The target was the P/Homo B domain of kexin from Candida albicans.

Target sequence: VKPQAWYYSDIIEVNQTITTTPEQKAPSKRDSPQKIIHSSVNVSEKDLKIMNVERVEHITVKVNIDSTYRGRVGMRIISPTGVISDLATFRVNDASTRGFQNWTFMSVAHWGETGIGEWKVEVFVDDSKGDQVEINFKDWQFRIFGESID

Starting minibinder sequence: SERERRYLEAAREVVRIAAEHFGGSPAKVREFNLALNELAIEMEGEDLLEAMERYIRAFRASQQ

Predicted structure:
């Protein structure tokens, strides 16, 4: 078994908010698209070589998200090769008002990828229940844990 | 730190389980991964280490 090495990004500030519109039907055509907060980090080959990372074993996304209804928060990350990981889906019974504070999500779905390129996080809201929900995506930090080059 | 060492060991075991038991099905890997993250939420954890360790113990027990 090769030793592990890891890379981590700087903290990425987002500071974007989604607020849902309760039960009100959108007056315009083309029903308003689901609001999504996008953020990304670019991982260079040089950064991975400096940190001695050859290949992904798992990744983590550590987030700070405020929410008035935590179960309305969904999240996914997309790798540079387009592989999607669902980090959280809508959880109807999770009515916590605490959000995700310094909360780490992980994915093993990217095992074997190089990790080089743009990793995209999407945070979105379940607006199908008719209640007003507010989500504030404050920041996140990305890590790659992988096989060492040697 | 000891907690960091526990994290690295648990994470490597979770990866090994996923690769060996679900590696032929991207859909199954995706479902497994989501279930683990959601277990951590159900445990009210700010750190998924305990969720991983719980999953590993349950998985090992199921292989008997």
């Amino acid at each position: 078994v090769k030793p592990q090495a890891w890379y981590y990004s700087d903290i990425i500030e987002v500071n974007q908010t989604i607020t849902t519109t309760p039960e009100q039907k959108a007056p315009s055509k083309r029903d308003s698209p689901q609001k999504i907060i996008h953020s990304s980090v670019n991982v260079s080959e040089k950064d991975l070589k400096i940190m001695n990372v050859e290949r992904v074993e798992h990744i983590t996304v550590k987030v700070n998200i405020d929410s008035t209804y935590r179960g309305r928060v969904g999240m996914r990350i997309i790798s540079p090769t387009g592989v999607i990981s669902d980090l959280a889906t809508f959880r109807v019974n999770d009515a916590s008002t605490r959000g995700f504070q310094n909360w780490t999500f992980m994915s093993v779905a990217h095992w074997g990828e190089t990790g080089i390129g743009e990793w995209k996080v999407e945070v979105f809201v379940d607006d199908s229940k008719g209640d007003q929900v507010e989500i504030n995506f404050k920041d996140w930090q990305f890590r790659i844990f992988g096989e060492s080059i040697d | 730190s000891e907690r960091e060492r526990r994290y690295l060991e648990a994470a490597r075991e979770v990866v090994r389980i996923a690769a060996e038991h679900f590696g032929g099905s991207p859909a199954k890997v995706r479902e497994f991964n989501l279930a683990l993250n959601e277990l951590a939420i159900e445990m009210e954890g700010e750190d998924l280490l305990e969720a991983m360790e719980r999953y590993i113990r349950a998985f090992r027990a199921s292989q008997q």

All structures and binding effects described here were predicted by computation, and none was measured.

## Mutant 1

Predicted affinity after the binder swaps Arg30Asp and Ala40Ile turned out slightly higher. On helix 2, Arg30 had formed a salt bridge with target Asp86 while lying near the like charge of target Arg76. Asp30 hydrogen-bonded to the Asp86 backbone instead, at the price of placing two acids together. Ala40 had only grazed target Trp103, whereas the larger Ile40 rested against target Phe105. Either swap could have supplied the gain. This mutant became the template, the best design so far and the base for further swaps.

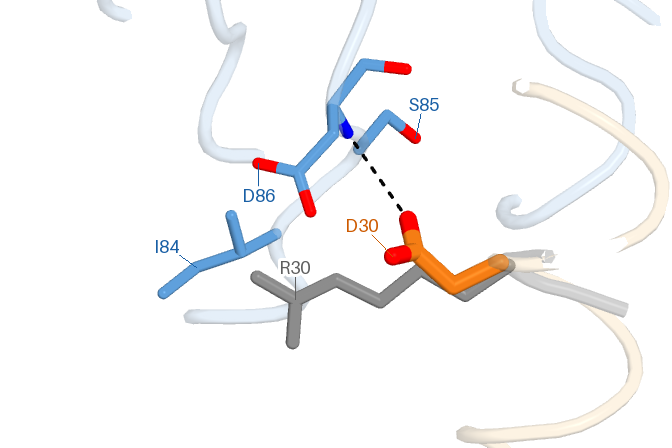
Arg30Asp beside target Ile84, Ser85 and Asp86, with the old side chain gray, the new one orange and the target's residues blue. The close-ups each come from a single predicted structure, whose polar contacts are dashed; the description keeps to bonds found in a majority of the models.

## Mutant 2

Modelling of Ala11Leu, Phe32Trp and Asn37Met gave greatly impaired binding. In the template, Ala11 had skimmed target His58, Phe32 had touched target Val108, and Asn37 had hydrogen-bonded to the backbone of target Met106. The mutant could not be placed reliably, so its contacts were unknown. Methionine lacks the amide for that bond, and the added bulk may also have crowded the interface. The swaps were dropped.

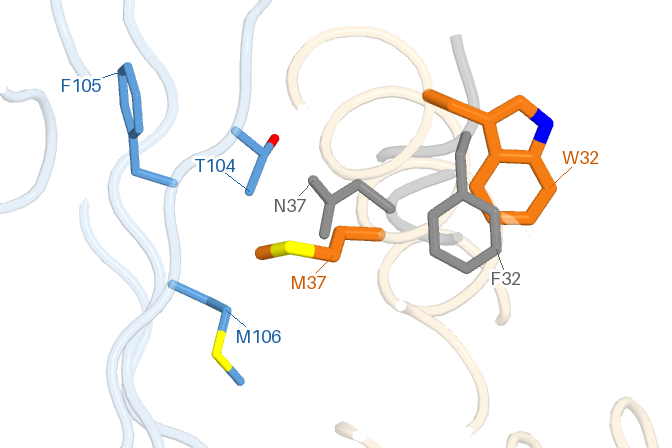
Asn37Met and Phe32Trp near target Thr104, Phe105 and Met106, with the old binder laid onto the new pose.

## Mutant 3

Judged against the template, Val29Tyr, Leu36Phe and Ile41Phe on helix 2 diminished predicted binding. Tyr29 gave up valine's contact with target Val108 and hydrogen-bonded to target Ser107, which binder Asn33 ceased to do. Phe36 met target Met106 as leucine had, and Phe41 extended isoleucine's reach to target Ala88 and Phe100. The rings may have disturbed the seating of the helix despite their new contacts, and none was kept.

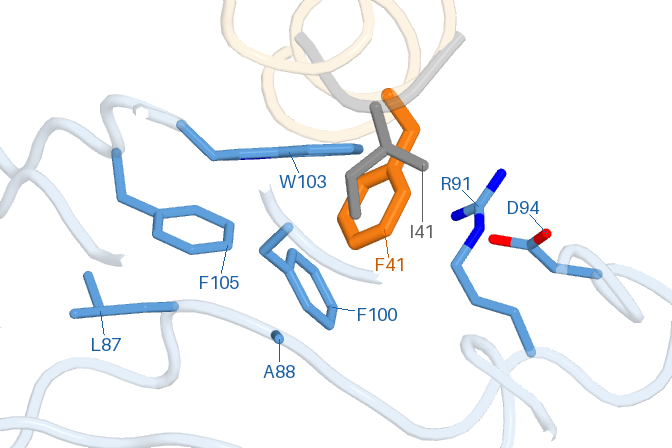
Ile41Phe among target Ala88, Arg91, Phe100, Trp103 and Phe105.

## Mutant 4

With Asp30Arg, Glu46Gly and Leu48Pro made, binding was expected to be better. Arg30 restored the salt bridge to target Asp86 and the contact with target Ile84. In the loop before helix 3, Glu46 had lacked a steady partner, but Gly46 made a backbone-to-backbone hydrogen bond with target Thr104. Pro48 lay against target Thr104 and Met106, as leucine had. Glycine's flexibility plausibly let the loop approach the target strand, and proline often suits the start of a helix. All three swaps entered the template.

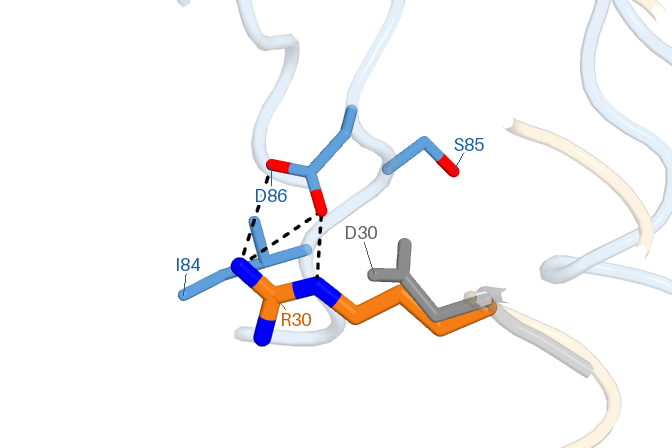
Asp30Arg beside target Ile84, Ser85 and Asp86.

## Mutant 5

Computed affinity following Ile40Leu, Arg60Glu and Ser62Ala turned out lower. Leu40 leaned on target Trp103, just as Ile40 did in the current template. Positions 60 and 62, on helix 3, had no lasting contact with the target before or after. Binder Asn37 lost a hydrogen bond to the backbone of target Asp86, but the contacts offered no clear explanation. The template stood.

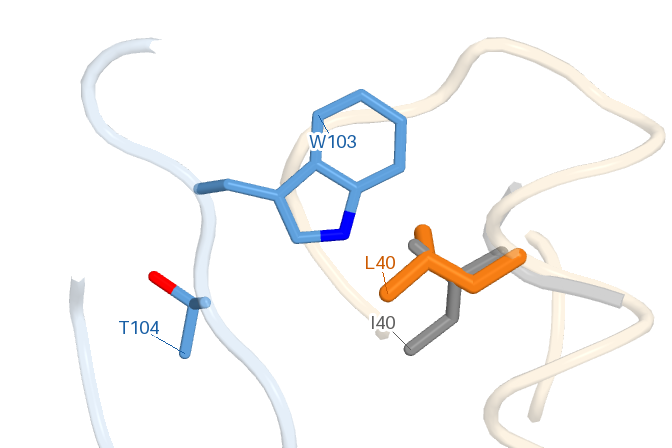
Ile40Leu beside target Trp103 and Thr104.

## Mutant 6

The model's output for Glu31Arg, Ile40Leu and Arg60Glu was impaired binding. Leu40 again kept the contact with target Trp103, and neither the old nor the new residues at 31 and 60 engaged the target. Ile40Leu and Arg60Glu had now appeared together twice, so a change of shape at the interface could not be separated from a change of charge away from it. Nothing was carried forward.

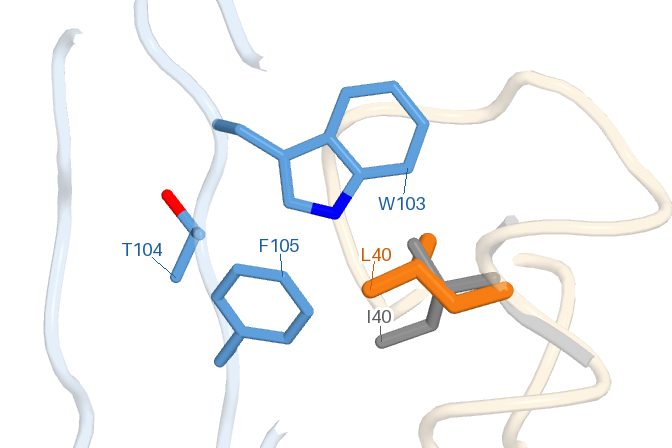
Ile40Leu with target Trp103, Thr104 and Phe105.

## Mutant 7

Relative to the template, Glu4Arg, Tyr55His and Ala61Glu conferred improved binding in the prediction. On helix 1, Glu4 had brushed target Trp6, while Arg4 found no steady partner. Positions 55 and 61 on helix 3 stayed off the interface. Elsewhere, binder Val14 gained contact with target Val108, and binder Ile40 with target Phe105. The benefit was presumably indirect, since the swapped residues' own contacts did not explain it. This mutant became the template.

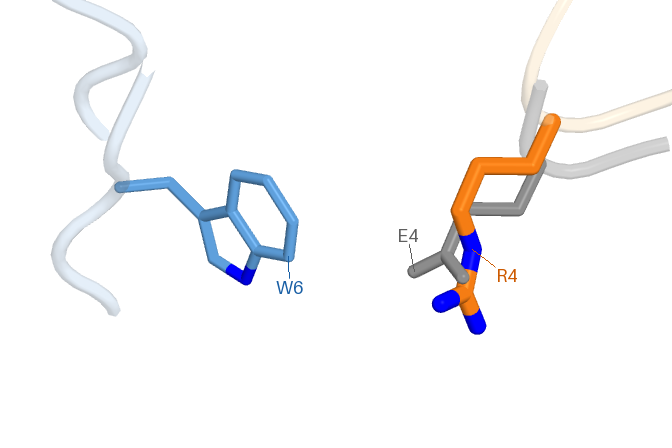
Glu4Arg near target Trp6.

## Mutant 8

Once Arg12Asn, Ala19Val and Asn33His were made, binding was predicted to be far poorer. On helix 1, Asn12 hydrogen-bonded to target Gln4 but lacked arginine's salt bridge to target Glu57 and its bond to the backbone of target Lys2. Val19 touched target Trp111 as alanine had. His33 exchanged asparagine's hydrogen bonds to the target backbone at Met106 and Val108 for a bond at Asp86. Losing either set of polar anchors could have been costly, and the mutant was set aside.

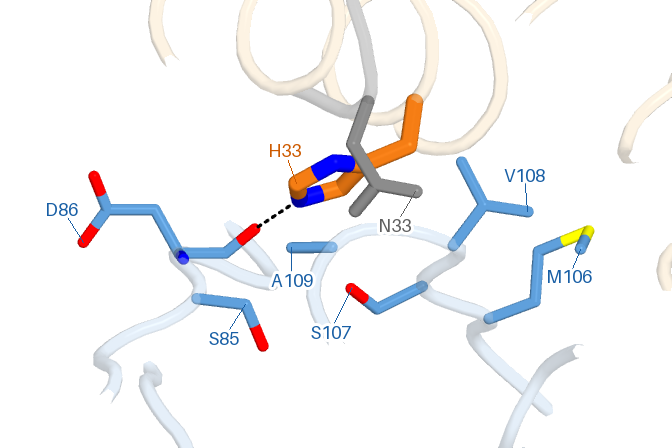
Asn33His among target Asp86, Met106, Ser107 and Val108.

## Mutant 9

Modelled affinity after Val14Phe, Asn37Trp and Gly45Met came out far lower. Val14 had sat against target Val108, Gly45 had grazed target Trp103, and Asn37 had hydrogen-bonded to the target backbone at Asp86 and Met106. No trustworthy arrangement of the new complex emerged. Mutant 2 had also replaced Asn37 and behaved the same way, which suggested a need for a small polar side chain there. The template was retained.

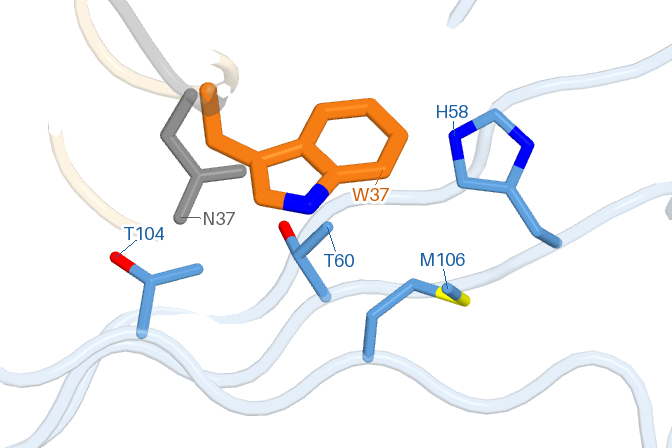
Asn37Trp with target His58, Thr60, Thr104 and Met106, the old binder overlaid on the new pose.

## Mutant 10

For Val15Ile and Arg30Asn, the model gave essentially unaltered binding. Ile15, on helix 1, kept valine's contacts with target Glu57, Val108 and Trp111. Asn30 replaced the salt bridge to target Asp86 with hydrogen bonds to that residue's side chain and backbone, and it put no positive charge near target Arg76. These effects may have roughly balanced. The template did not change.

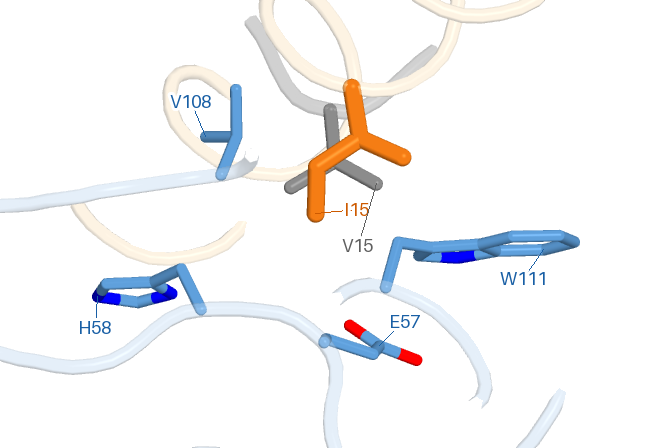
Val15Ile among target Glu57, His58, Val108 and Trp111.

## Mutant 11

Compared with the template, Val14Leu, Gly45Trp and Met52Phe greatly diminished predicted binding. Leu14 met target Val108 more loosely than valine had, and Trp45, for all its size, only skimmed target Trp103, as glycine had. On helix 3, Phe52 kept methionine's contact with target Met106. The loop may have needed glycine's freedom, or a rigid ring may have fitted poorly in place of a flexible chain. The swaps were discarded.

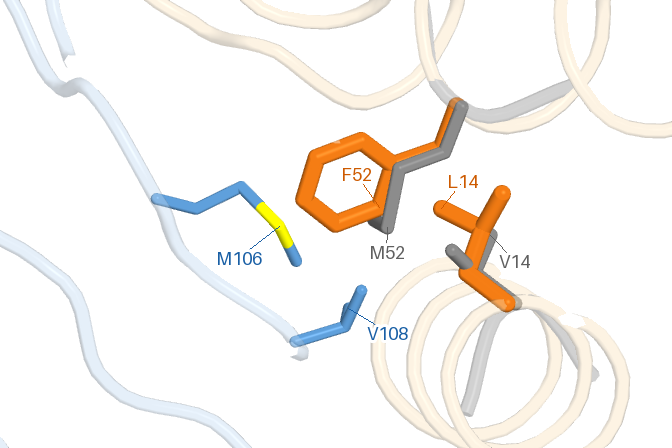
Val14Leu and Met52Phe beside target Met106 and Val108.

## Mutant 12

With Arg3Glu, Gly23Ala and Ile40Ala in place, binding was expected to be comparable. Positions 3 and 23 had no steady target partner in either form. Ala40 gave up isoleucine's contact with target Phe105, while binder Leu34 reached target Ala88 and binder Glu38 hydrogen-bonded to target Thr89. A large side chain at 40 thus seemed dispensable in this setting, although the template stayed as it was.

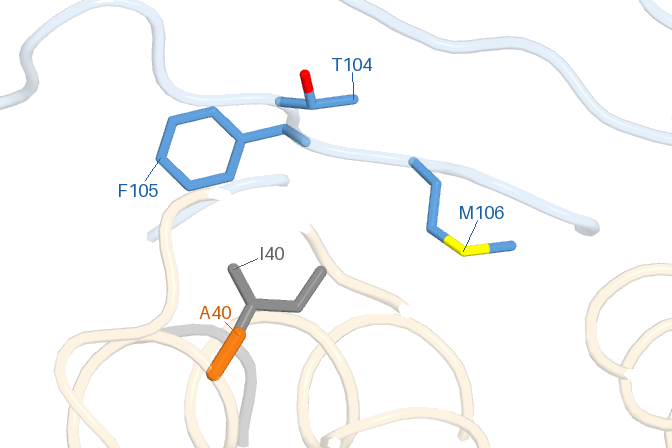
Ile40Ala beside target Thr104, Phe105 and Met106.

## Mutant 13

Predicted affinity following Leu8Thr and Ile40Thr was about unchanged. On helix 1, Thr8 lost leucine's hydrophobic contact with target Phe145 but added a hydrogen bond to target Gln4. Thr40 rested on target Trp103, whereas isoleucine had met target Phe105. Threonine offers both a hydroxyl and a methyl group, which may have made it an adequate substitute at each site. Neither swap was adopted.

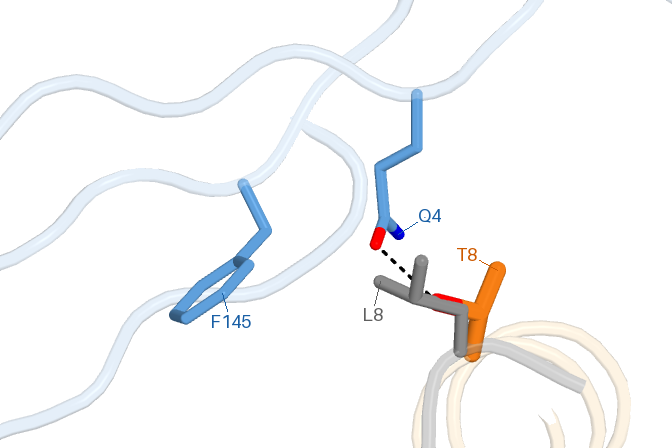
Leu8Thr with target Gln4 and Phe145.

## Mutant 14

Modelling of Leu8Ser, Asn37Phe and Ile41Leu returned severely impaired binding. Ser8 made the same contacts as the tolerated Thr8, so helix 2 was the likelier cause. Phe37 lost asparagine's hydrogen bonds to the target backbone and lay against target Ala88, Arg91, Phe100, Trp103 and Phe105. Ile41 had covered much of that patch, and Leu41 retained only Trp103. The ring appeared to displace a neighbor while also removing an anchor. The template stood.

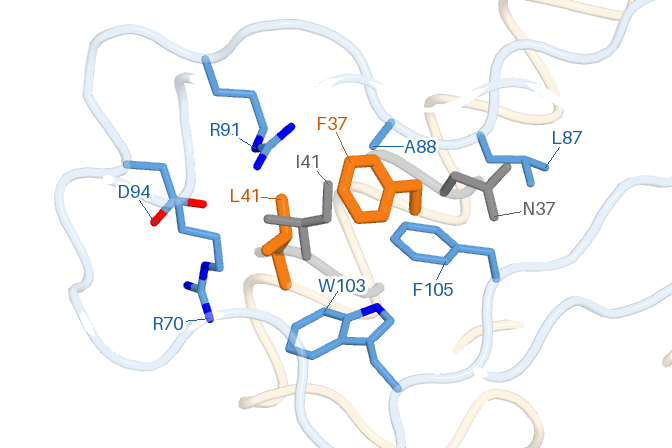
Asn37Phe and Ile41Leu among target Leu87, Ala88, Arg91, Trp103 and Phe105.

## Mutant 15

Set against the template, Val15Trp, Ile41Phe and Glu44Asp conferred weaker computed binding. Trp15 lost valine's contact with target Val108, and Phe41 added target Phe100 to isoleucine's partners. In the loop, Asp44 kept glutamate's salt bridge to target Arg70 and also paired with target Arg98. As in mutant 3, wider contacts from Phe41 accompanied a poorer result, though the bulk at 15 could equally have been responsible. None of the swaps was kept.

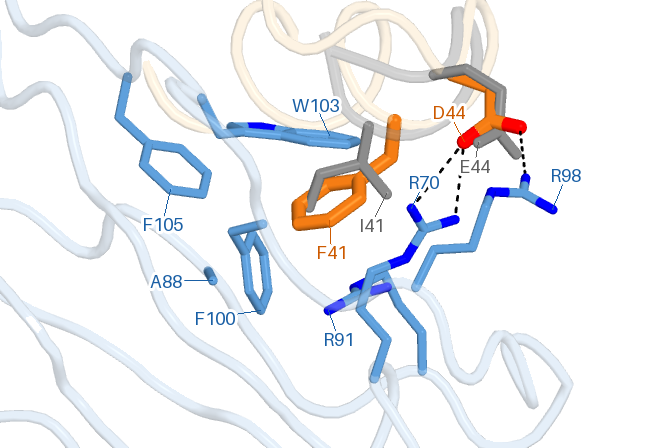
Ile41Phe and Glu44Asp with target Arg70, Arg91, Arg98, Phe100, Trp103 and Phe105.

## Mutant 16

When Val14Leu, Val29Ile and Arg30Asn were made, binding was predicted to be comparable. Leu14 again loosened the contact with target Val108, Ile29 touched target Ala109 as valine had, and Asn30 again traded the salt bridge to target Asp86 for hydrogen bonds. The tolerance of Leu14 here suggested that Gly45Trp or Met52Phe lay behind the large drop in mutant 11. The template was unchanged.

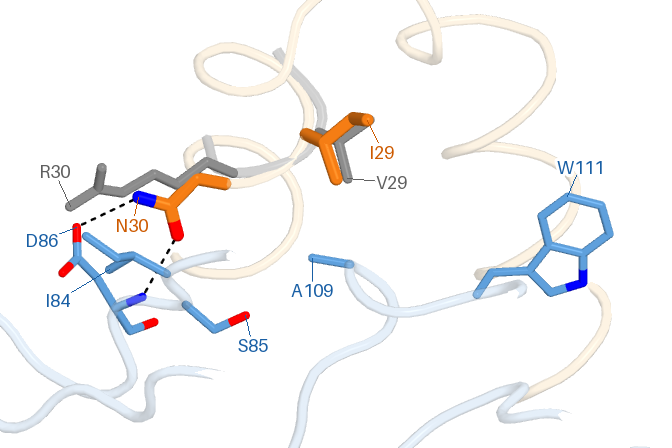
Arg30Asn and Val29Ile near target Ile84, Asp86, Ala109 and Trp111.

## Mutant 17

Computed affinity after Arg30Ile and Gly45Arg turned out slightly lower. Ile30 lost the salt bridge to target Asp86 and only brushed target Ile84 and Ala109. Arg45, like glycine, scarcely met target Trp103. Arginine, aspartate and asparagine at 30 had each made a polar contact with target Asp86, so its absence may explain the small loss. The mild result also argued against a strict need for glycine at 45. Both swaps were dropped.

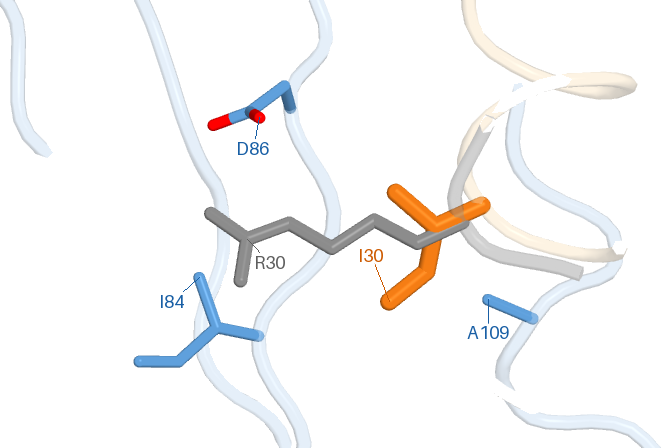
Arg30Ile beside target Ile84, Asp86 and Ala109.

## Mutant 18

The model's output for Val15Ile and Met52Tyr was greatly impaired binding. Ile15 kept valine's contacts and had been tolerated in mutant 10, which pointed to position 52. Tyr52 still touched target Met106 but also hydrogen-bonded to target His58, while binder Tyr7 lost its own bond to that histidine. Such competition may have contributed, but the similar fate of the Phe52 mutant suggested a more general difficulty in housing a ring there. The template was retained.

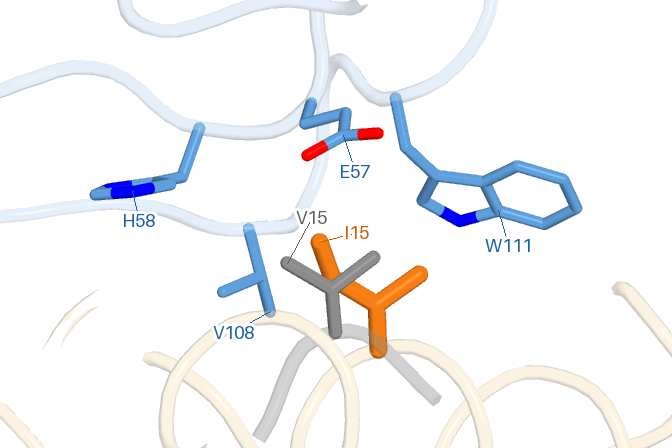
Val15Ile with target Glu57, His58, Val108 and Trp111.

## Mutant 19

Judged against the template, Val14Arg and Glu44Gln diminished predicted binding. Arg14 still lay against target Val108, but brought a charge to a hydrophobic contact. The neutral Gln44 lost glutamate's salt bridge with target Arg70 and rested on target Trp103 instead. Either change was a plausible cause, and neither was carried forward.

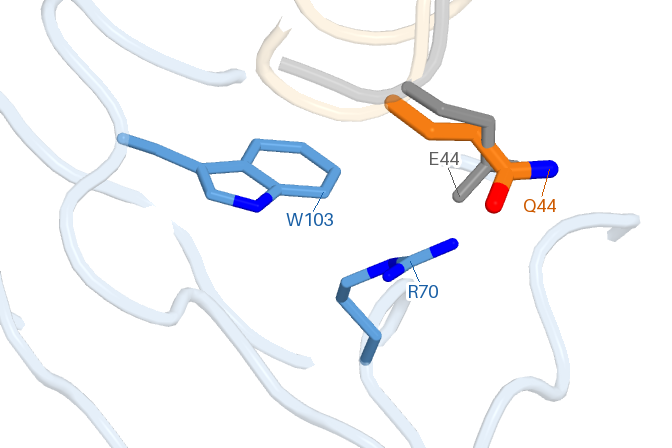
Glu44Gln with target Arg70 and Trp103.

## The resulting design

The best design overall was mutant 7, whose predicted binding was far better than that of the starting binder and whose interface was modelled with confidence. It carried Glu4Arg, Ala40Ile, Glu46Gly, Leu48Pro, Tyr55His and Ala61Glu, with position 30 back at arginine.

Final sequence: SERRRRYLEAAREVVRIAAEHFGGSPAKVREFNLALNELIIEMEGGDPLEAMERHIRAFRESQQ

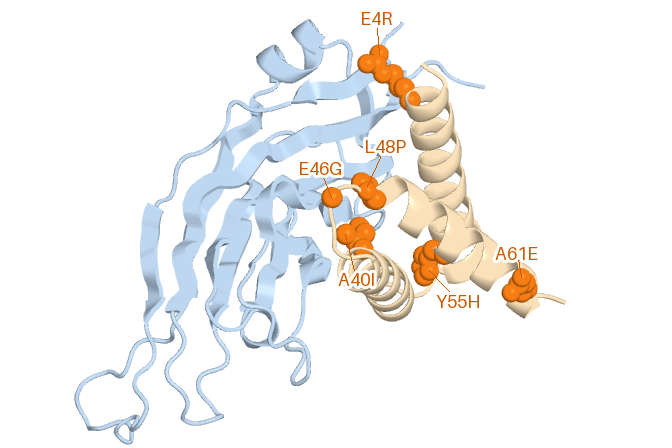
The whole final complex, with the target pale blue, the binder pale orange and the side chains that differ from the start shown as orange spheres.

## What the predictions favored

Because every mutant combined swaps, the preferences at single positions remained inferences. At the center of the interface, the predictions favored small amides on helix 2, where binder Asn33 and Asn37 hydrogen-bonded to the target backbone around Met106 and Val108. Binder Gly46, introduced along with Pro48, extended this backbone recognition to target Thr104.

Around that center they favored aliphatic side chains of moderate size: valine or isoleucine at binder position 15 against target Val108 and Trp111, isoleucine at 41 against target Trp103 and Phe105, and methionine at 52 against target Met106. They also favored keeping binder Arg12 paired with target Glu57, binder Glu44 with target Arg70, and binder Tyr7 with target His58. Binder position 30 accepted arginine or asparagine as a polar partner for target Asp86, and positions 8 and 40 tolerated smaller residues.

The changes to avoid in the binder were bulkier replacements for Asn33 or Asn37, aromatic rings at 41 or 52, and the pairing of Ile40Leu with Arg60Glu. Keeping the backbone hydrogen bonds to target Met106 and Val108 and the close fit around them generally served predicted binding better than reaching for more surface with larger side chains.